Student: How does an antibody grip a surface studded with lysines and arginines, yet broken by greasy patches? That is the site on our target, a bacterial 3-hydroxyisobutyrate dehydrogenase-like NAD-binding domain-containing protein.

Target: MISCTFLGENIVHIGDNGAGQIAKTCNQVLVSQTIAAVGEALLLAKAAGVDPANVRKALLGGFAGSRILEIHGQRMLNHDFQPGFKTKLHHKDMRIAMQTAHELGLALPGAALATQYLNALMGTGQGELDSAAIVLTQERTSDVHLNK

Starting antibody: VH: EVKLHQSGAELVNPGASVKISCKAPGYPYSEFDIEWVKQRPGHGLEWIGEINVLFGITNYNEKFKDKATFTADTSSNTAYMQLSSLTSDDSAVYYCAKDDGEYWGQGTTVTVSS VL: DIELTQSPSSMYASLGERVTITCKASQDIKKDLNWFQQKPGKSPKTLIYHASTLKDGVPSRFSGSGSGQDYSLIISSLEFEDMGIYYCLQTFNFPWTFGGGTKLELK

The predicted pose of the binder on its target:
Amino acid sequence: MISCTFLGENIVHIGDNGAGQIAKTCNQVLVSQTIAAVGEALLLAKAAGVDPANVRKALLGGFAGSRILEIHGQRMLNHDFQPGFKTKLHHKDMRIAMQTAHELGLALPGAALATQYLNALMGTGQGELDSAAIVLTQERTSDVHLNK
Amino acid sequence: EVKLHQSGAELVNPGASVKISCKAPGYPYSEFDIEWVKQRPGHGLEWIGEINVLFGITNYNEKFKDKATFTADTSSNTAYMQLSSLTSDDSAVYYCAKDDGEYWGQGTTVTVSS
Amino acid sequence: DIELTQSPSSMYASLGERVTITCKASQDIKKDLNWFQQKPGKSPKTLIYHASTLKDGVPSRFSGSGSGQDYSLIISSLEFEDMGIYYCLQTFNFPWTFGGGTKLELK
Repeated sequence: MISCTFLGENIVHIGDNGAGQIAKTCNQVLVSQTIAAVGEALLLAKAAGVDPANVRKALLGGFAGSRILEIHGQRMLNHDFQPGFKTKLHHKDMRIAMQTAHELGLALPGAALATQYLNALMGTGQGELDSAAIVLTQERTSDVHLNK
Repeated sequence: EVKLHQSGAELVNPGASVKISCKAPGYPYSEFDIEWVKQRPGHGLEWIGEINVLFGITNYNEKFKDKATFTADTSSNTAYMQLSSLTSDDSAVYYCAKDDGEYWGQGTTVTVSS
Repeated sequence: DIELTQSPSSMYASLGERVTITCKASQDIKKDLNWFQQKPGKSPKTLIYHASTLKDGVPSRFSGSGSGQDYSLIISSLEFEDMGIYYCLQTFNFPWTFGGGTKLELK
């Protein structure tokens, strides 16, 4: 698809099926980065001695609120990474996103960073966990843990 | 083990509609994709499309976009597929699948009377 | 659409034999290929995902290999319970597509 986007014949492959797959890819780009941002925000609260659960509740009422802060944020607080959406599936979707960006000459630095968190989970054998498990990589990096 | 439970067999008249359910385990408001697959003897297996149960994002195989409509109930982790304007070509076993086809439901047989 | 060509369409083998089933994709699918077994009147049972990863609970006599366009399912020592139809499925690009199936029967 992407390698042929500007070559006439392959423009035909961007029909409804192609557009649908791009839309899914865009969703996974947003969801992965939002999960990572939620993880960092909750860890910041924890490290500063503020209850992350209260911070999550306060933020849900404002412009920082999201379905991801609501659902995945709660999973992080509970340290409950039973899937949901498995890390290995999110990892596949981000591989596709990064390949698509490469072929288009499109810079996605935030997606690249989110992909590194997923790479770390895959490399440590945690692909069966919910993608909220991104916070586990962040916890290990600074030795700050939401469940302690 | 993940167990996907589908609704029971349907015998329906031509021109009618049918709605098939697929319930996944887990807490309410779980995020996951459900795939829908058609199987007929002599025609192999065909992917109808998918729905993300939490976000409601759908992708349809072009062949089925005017035949199938996906919905979901996020509180019960249940996906639905409605098949409309039924003909004998729609008589098949329909499966739901989860996690890129790693888990499959037991199947729902739809028979369209002639 | 990505075509999957599965070979053979049917075969006979004896207990204890090594069985190999192949699946060729019409383009590189980056190992996004699953293998599943289906017995008559039953739902599919996934054996292998991502070309070579064995699903939990599947006997270790099953294995998968391949990359690019060429993939194989191997049963190292055939058991009676392995009878059925085997399919490959690509999940690389929409629409998902299936191989034509390989019916495996015991001699």

Tutor: We can judge by comparing each mutant with the template, the best design so far. All structures and effects here are inferred from computer predictions, not measured. Numbering is sequential along each chain.

Student: What does heavy E31P, in CDR-H1, do?

Tutor: It is predicted to be beneficial and becomes the template. Proline loses glutamate's backbone hydrogen bond to target F85 but still rests against that residue, while heavy Y27 gains contact with target I71 and G84. The rigid ring may settle the loop.

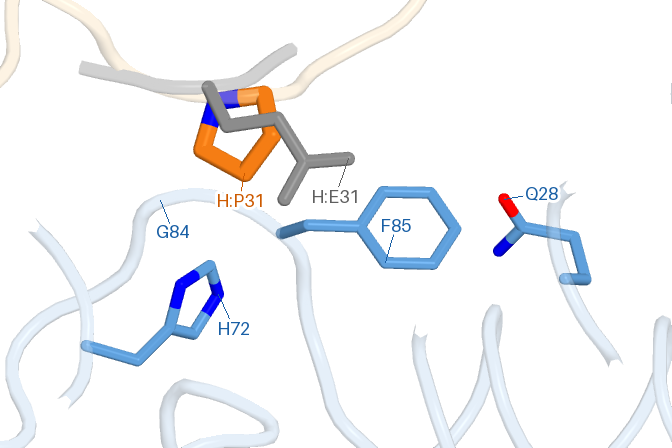
Heavy E31P near target G84 and F85, with the old side chain gray, the new one orange and target residues blue. Throughout, dashed lines are the polar contacts of just the one model drawn; the text follows the consensus of the predictions, so the two can differ.

Student: And heavy E102D, in CDR-H3?

Tutor: Predicted binding is reduced. Aspartate keeps the salt bridge to target K88 and adds one to K86, but the antibody shifts, losing contacts at target I71, V31 and N27. The shorter side chain may pull it out of position.

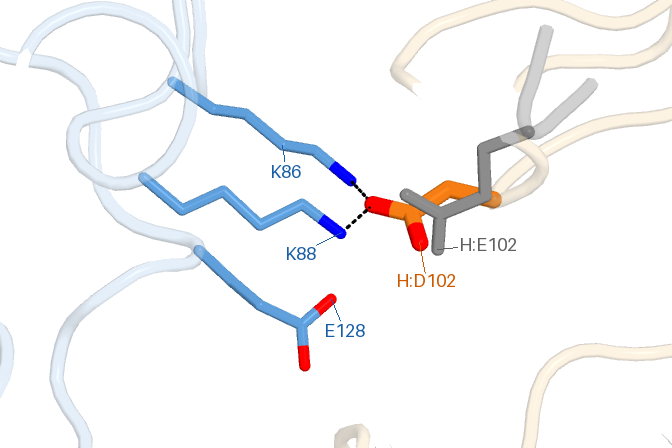
Heavy E102D with target K86, K88 and E128.

Student: What about heavy D100W in CDR-H3, with light Y49E in the framework?

Tutor: A large predicted loss. Tryptophan lies against target L89 and K92 but cannot keep aspartate's salt bridge to K92. Light E49 trades tyrosine's hydrogen bond and packing at target K88 for a salt bridge, while heavy D99 loses its bridge to K86. This mutant alone cannot apportion blame.

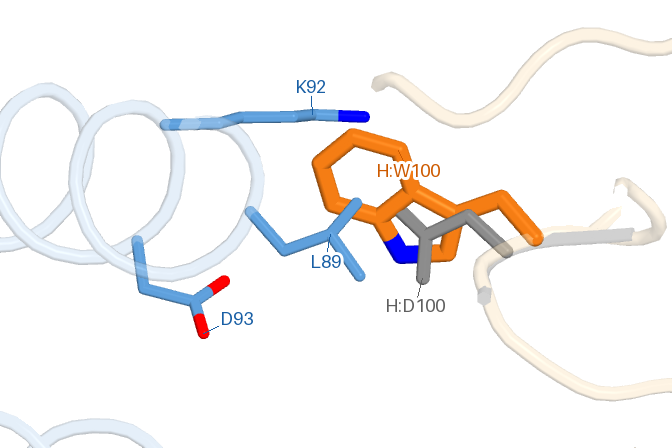
Heavy D100W with target L89, K92 and D93.

Student: How about heavy N59G in CDR-H2, with light K30Q in CDR-L1?

Tutor: The pair is predicted to be advantageous, and both swaps enter the template. Glycine gives up a hydrogen bond to the target Q21 backbone and only grazes G20, while heavy I57 gains contact with A23. Light Q30 hydrogen-bonds to target R95 and Q99, which lysine merely brushed. Either swap could be responsible.

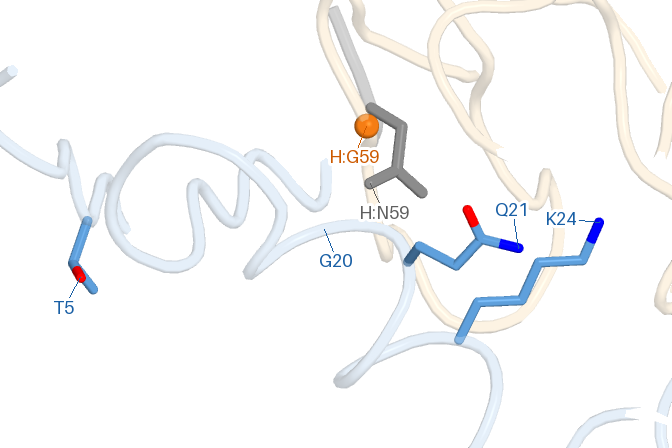
Heavy N59G with target G20, Q21 and K24.

Student: Heavy I57T, in CDR-H2?

Tutor: That is predicted to be deleterious. Isoleucine nestles against target A23 and N27, whereas threonine makes no lasting contact, and heavy F55 also loses N27. This spot seems to need nonpolar bulk.

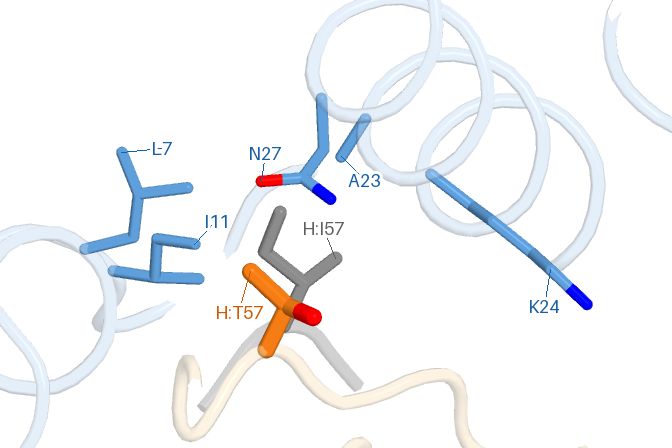
Heavy I57T with target A23, K24 and N27.

Student: What happens with heavy E102Y?

Tutor: Predicted binding is essentially unchanged, so the template stays. Tyrosine only skims target K88, losing the salt bridge but also removing a negative charge near target E128. Those effects may cancel. Together with the aspartate mutant, this suggests that charge alone does not govern the position.

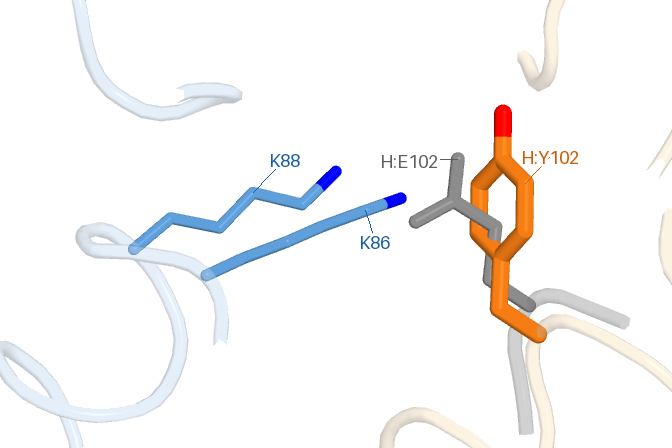
Heavy E102Y with target K86 and K88.

Student: And heavy D100W by itself?

Tutor: It is predicted to be severely damaging. The ring contacts target L89 and K92, but the K92 salt bridge goes, as does heavy Y29's contact with I71. Bulk apparently cannot replace the charge, and this swap could suffice to explain the loss seen alongside light Y49E.

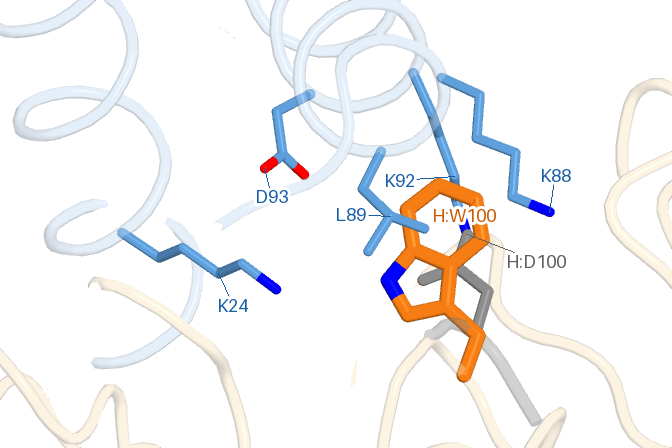
Heavy D100W with target K24, L89, K92 and D93.

Student: What of heavy G56R in CDR-H2, with light D32Q in CDR-L1?

Tutor: Predicted binding is sharply reduced. Arginine forms a salt bridge with target E9, where glycine had no stable contact. Glutamine stays against target K92 but loses aspartate's bridge to R95. That lost pairing is a plausible cause, though replacing glycine could also strain its loop.

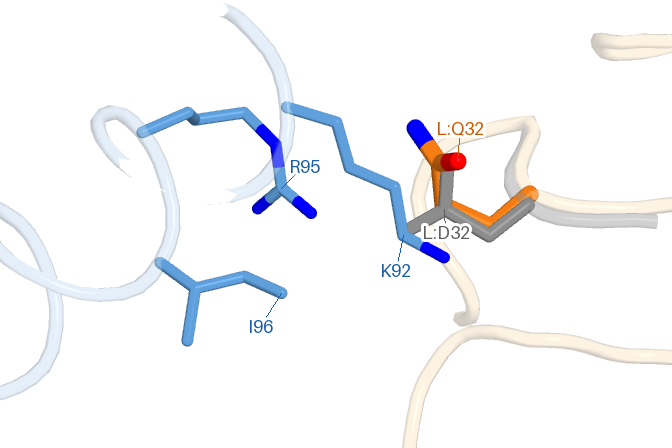
Light D32Q with target K92, R95 and I96.

Student: Light F92L, in CDR-L3?

Tutor: This gives a predicted gain and joins the template. The backbone hydrogen bond to target Q21 survives, and leucine adds contact with I96. Its branched side chain probably fits that nonpolar spot better than a flat ring.

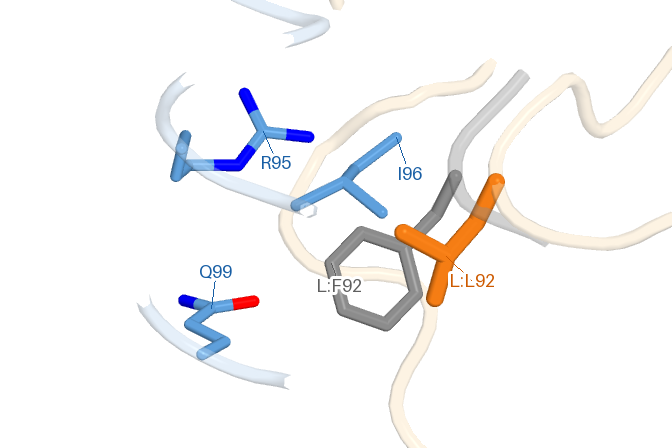
Light F92L with target R95, I96 and Q99.

Student: Suppose we combine heavy D100S with light P95A, in CDR-L3?

Tutor: The predicted loss is large. Serine offers target K92 a hydrogen bond in place of a salt bridge and leaves L89. Alanine loses proline's contact with target N17, and light L92 lets go of Q21 and I96. Both the missing charge and a loosened CDR-L3 may contribute.

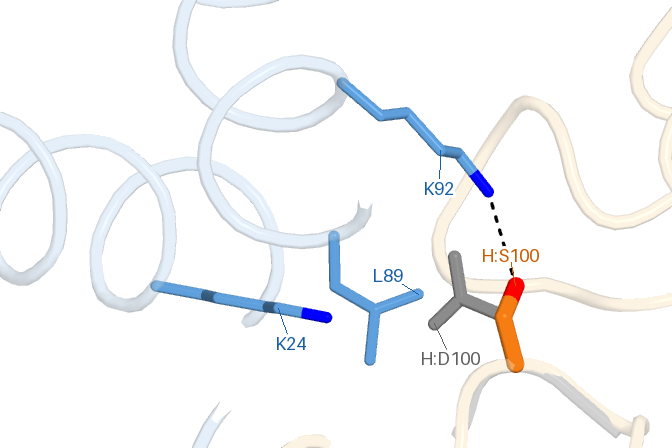
Heavy D100S with target K24, L89 and K92.

Student: What does light N93S do in that same light loop?

Tutor: It is predicted to be neutral and is not kept. Asparagine and serine both just graze target Q21, so little seems at stake. A new contact between heavy Y60 and target H13 brings no evident benefit.

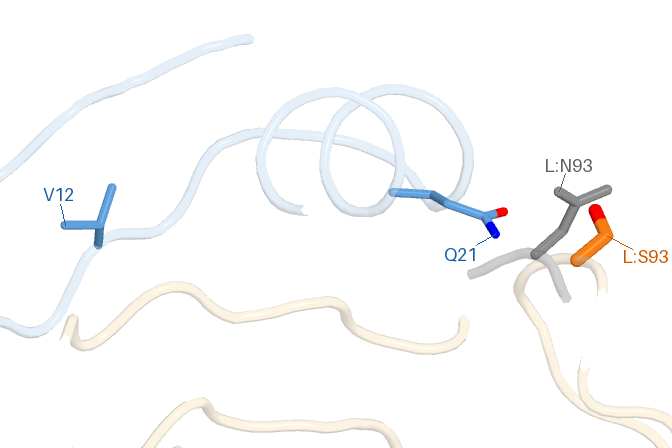
Light N93S with target V12 and Q21.

Student: How does heavy D100W fare now that the template carries light L92?

Tutor: Again it is predicted to be deleterious, though less severely. Tryptophan still touches target L89 and K92 without the salt bridge, and light Q30 loses its hydrogen bond to R95. Heavy E102 gains a bridge to target K86, but the contacts do not clearly explain the milder penalty.

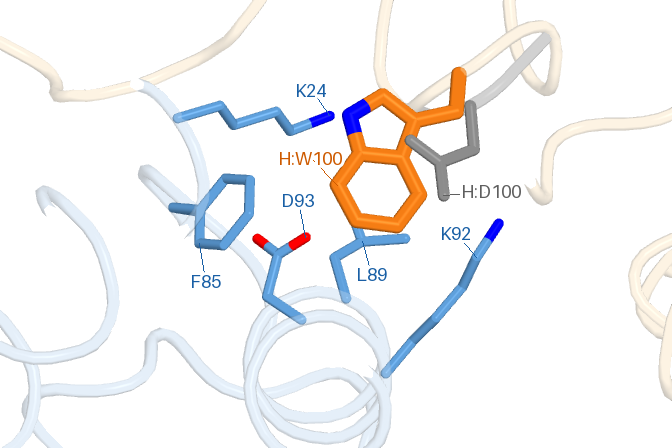
Heavy D100W with target F85, L89, K92 and D93.

Student: And light Q30K/N93T?

Tutor: The pair is predicted to be tolerated, with no gain, so the template stands. The restored lysine loses the hydrogen bonds to target R95 and Q99, while threonine, like asparagine, hardly reaches Q21. Unless threonine compensates, those bonds matter little, hinting that heavy N59G drove the earlier joint gain.

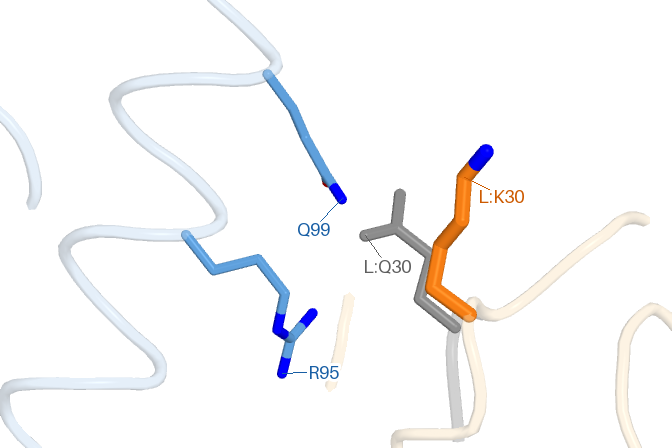
Light Q30K with target R95 and Q99.

Student: What about heavy T58Q in CDR-H2, with light T91G in CDR-L3?

Tutor: Together they reduce predicted binding. Heavy position 58 stays peripheral, brushing target G20 and now I11. Glycine keeps the backbone hydrogen bond to target K92 but loses the one from threonine's side chain. That is the likelier cause, although neither swap is isolated.

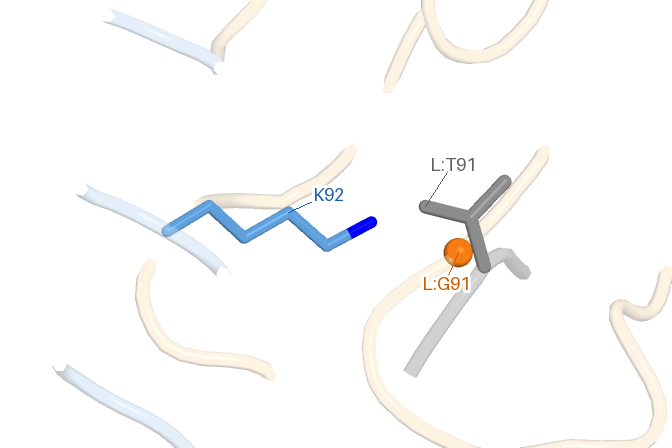
Light T91G with target K92.

Student: Heavy Y29R, in CDR-H1?

Tutor: The predicted effect is neutral, and tyrosine stays. Arginine retains contact with target I71 and adds a salt bridge to E70. Meanwhile heavy Y27 exchanges target P83, G84 and D130 for D80, so gains and losses may balance.

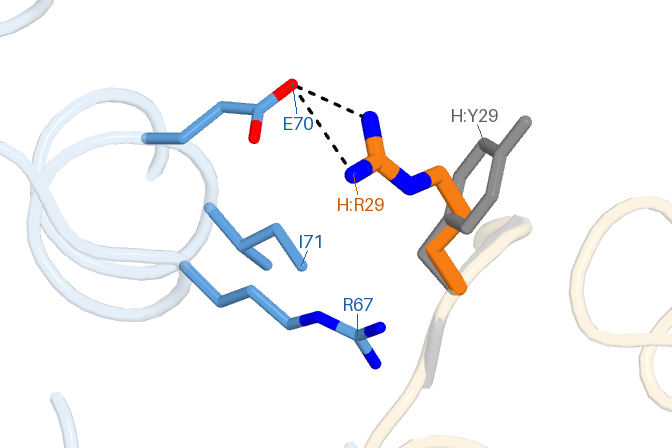
Heavy Y29R with target R67, E70 and I71.

Student: Which design is best overall?

Tutor: The one carrying heavy E31P/N59G and light K30Q/F92L. Its predicted binding is greatly improved over the start, and its interface is modelled with confidence.

Final antibody: VH: EVKLHQSGAELVNPGASVKISCKAPGYPYSPFDIEWVKQRPGHGLEWIGEINVLFGITGYNEKFKDKATFTADTSSNTAYMQLSSLTSDDSAVYYCAKDDGEYWGQGTTVTVSS VL: DIELTQSPSSMYASLGERVTITCKASQDIQKDLNWFQQKPGKSPKTLIYHASTLKDGVPSRFSGSGSGQDYSLIISSLEFEDMGIYYCLQTLNFPWTFGGGTKLELK

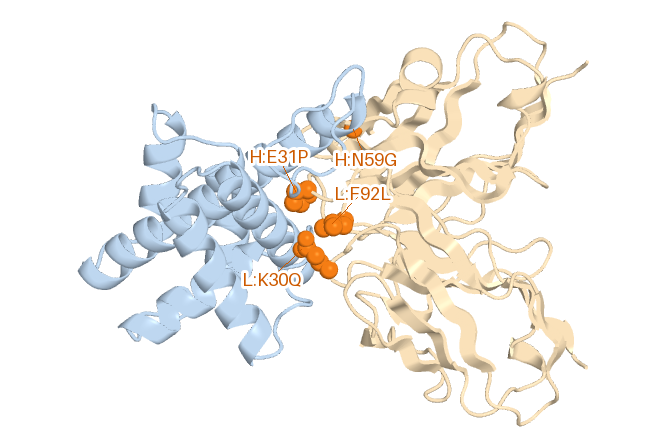
The final complex, with the target pale blue, the antibody pale orange and side chains differing from the start as orange spheres.

Student: So what does this target want?

Tutor: The predictions favor well-placed acids, most clearly heavy D100 against target K92. Light D32 at target R95 and the light T91 hydroxyl at K92 also look worth keeping, though that evidence comes from paired swaps. Heavy D33 and E50 pair with target K24, and heavy D99 with K86, but these are untested.

Around those charges, the predictions favor nonpolar fit: heavy I57 against target A23 and N27, light L92 against I96, and heavy P31 beside G84. Heavy G59 with light Q30 is favored as a pair, while heavy 29 and light 93 allow some variation.

They disfavor tryptophan at heavy 100, threonine at heavy 57 and aspartate at heavy 102. An added salt bridge brings no assured predicted gain, particularly when existing contacts are lost in exchange.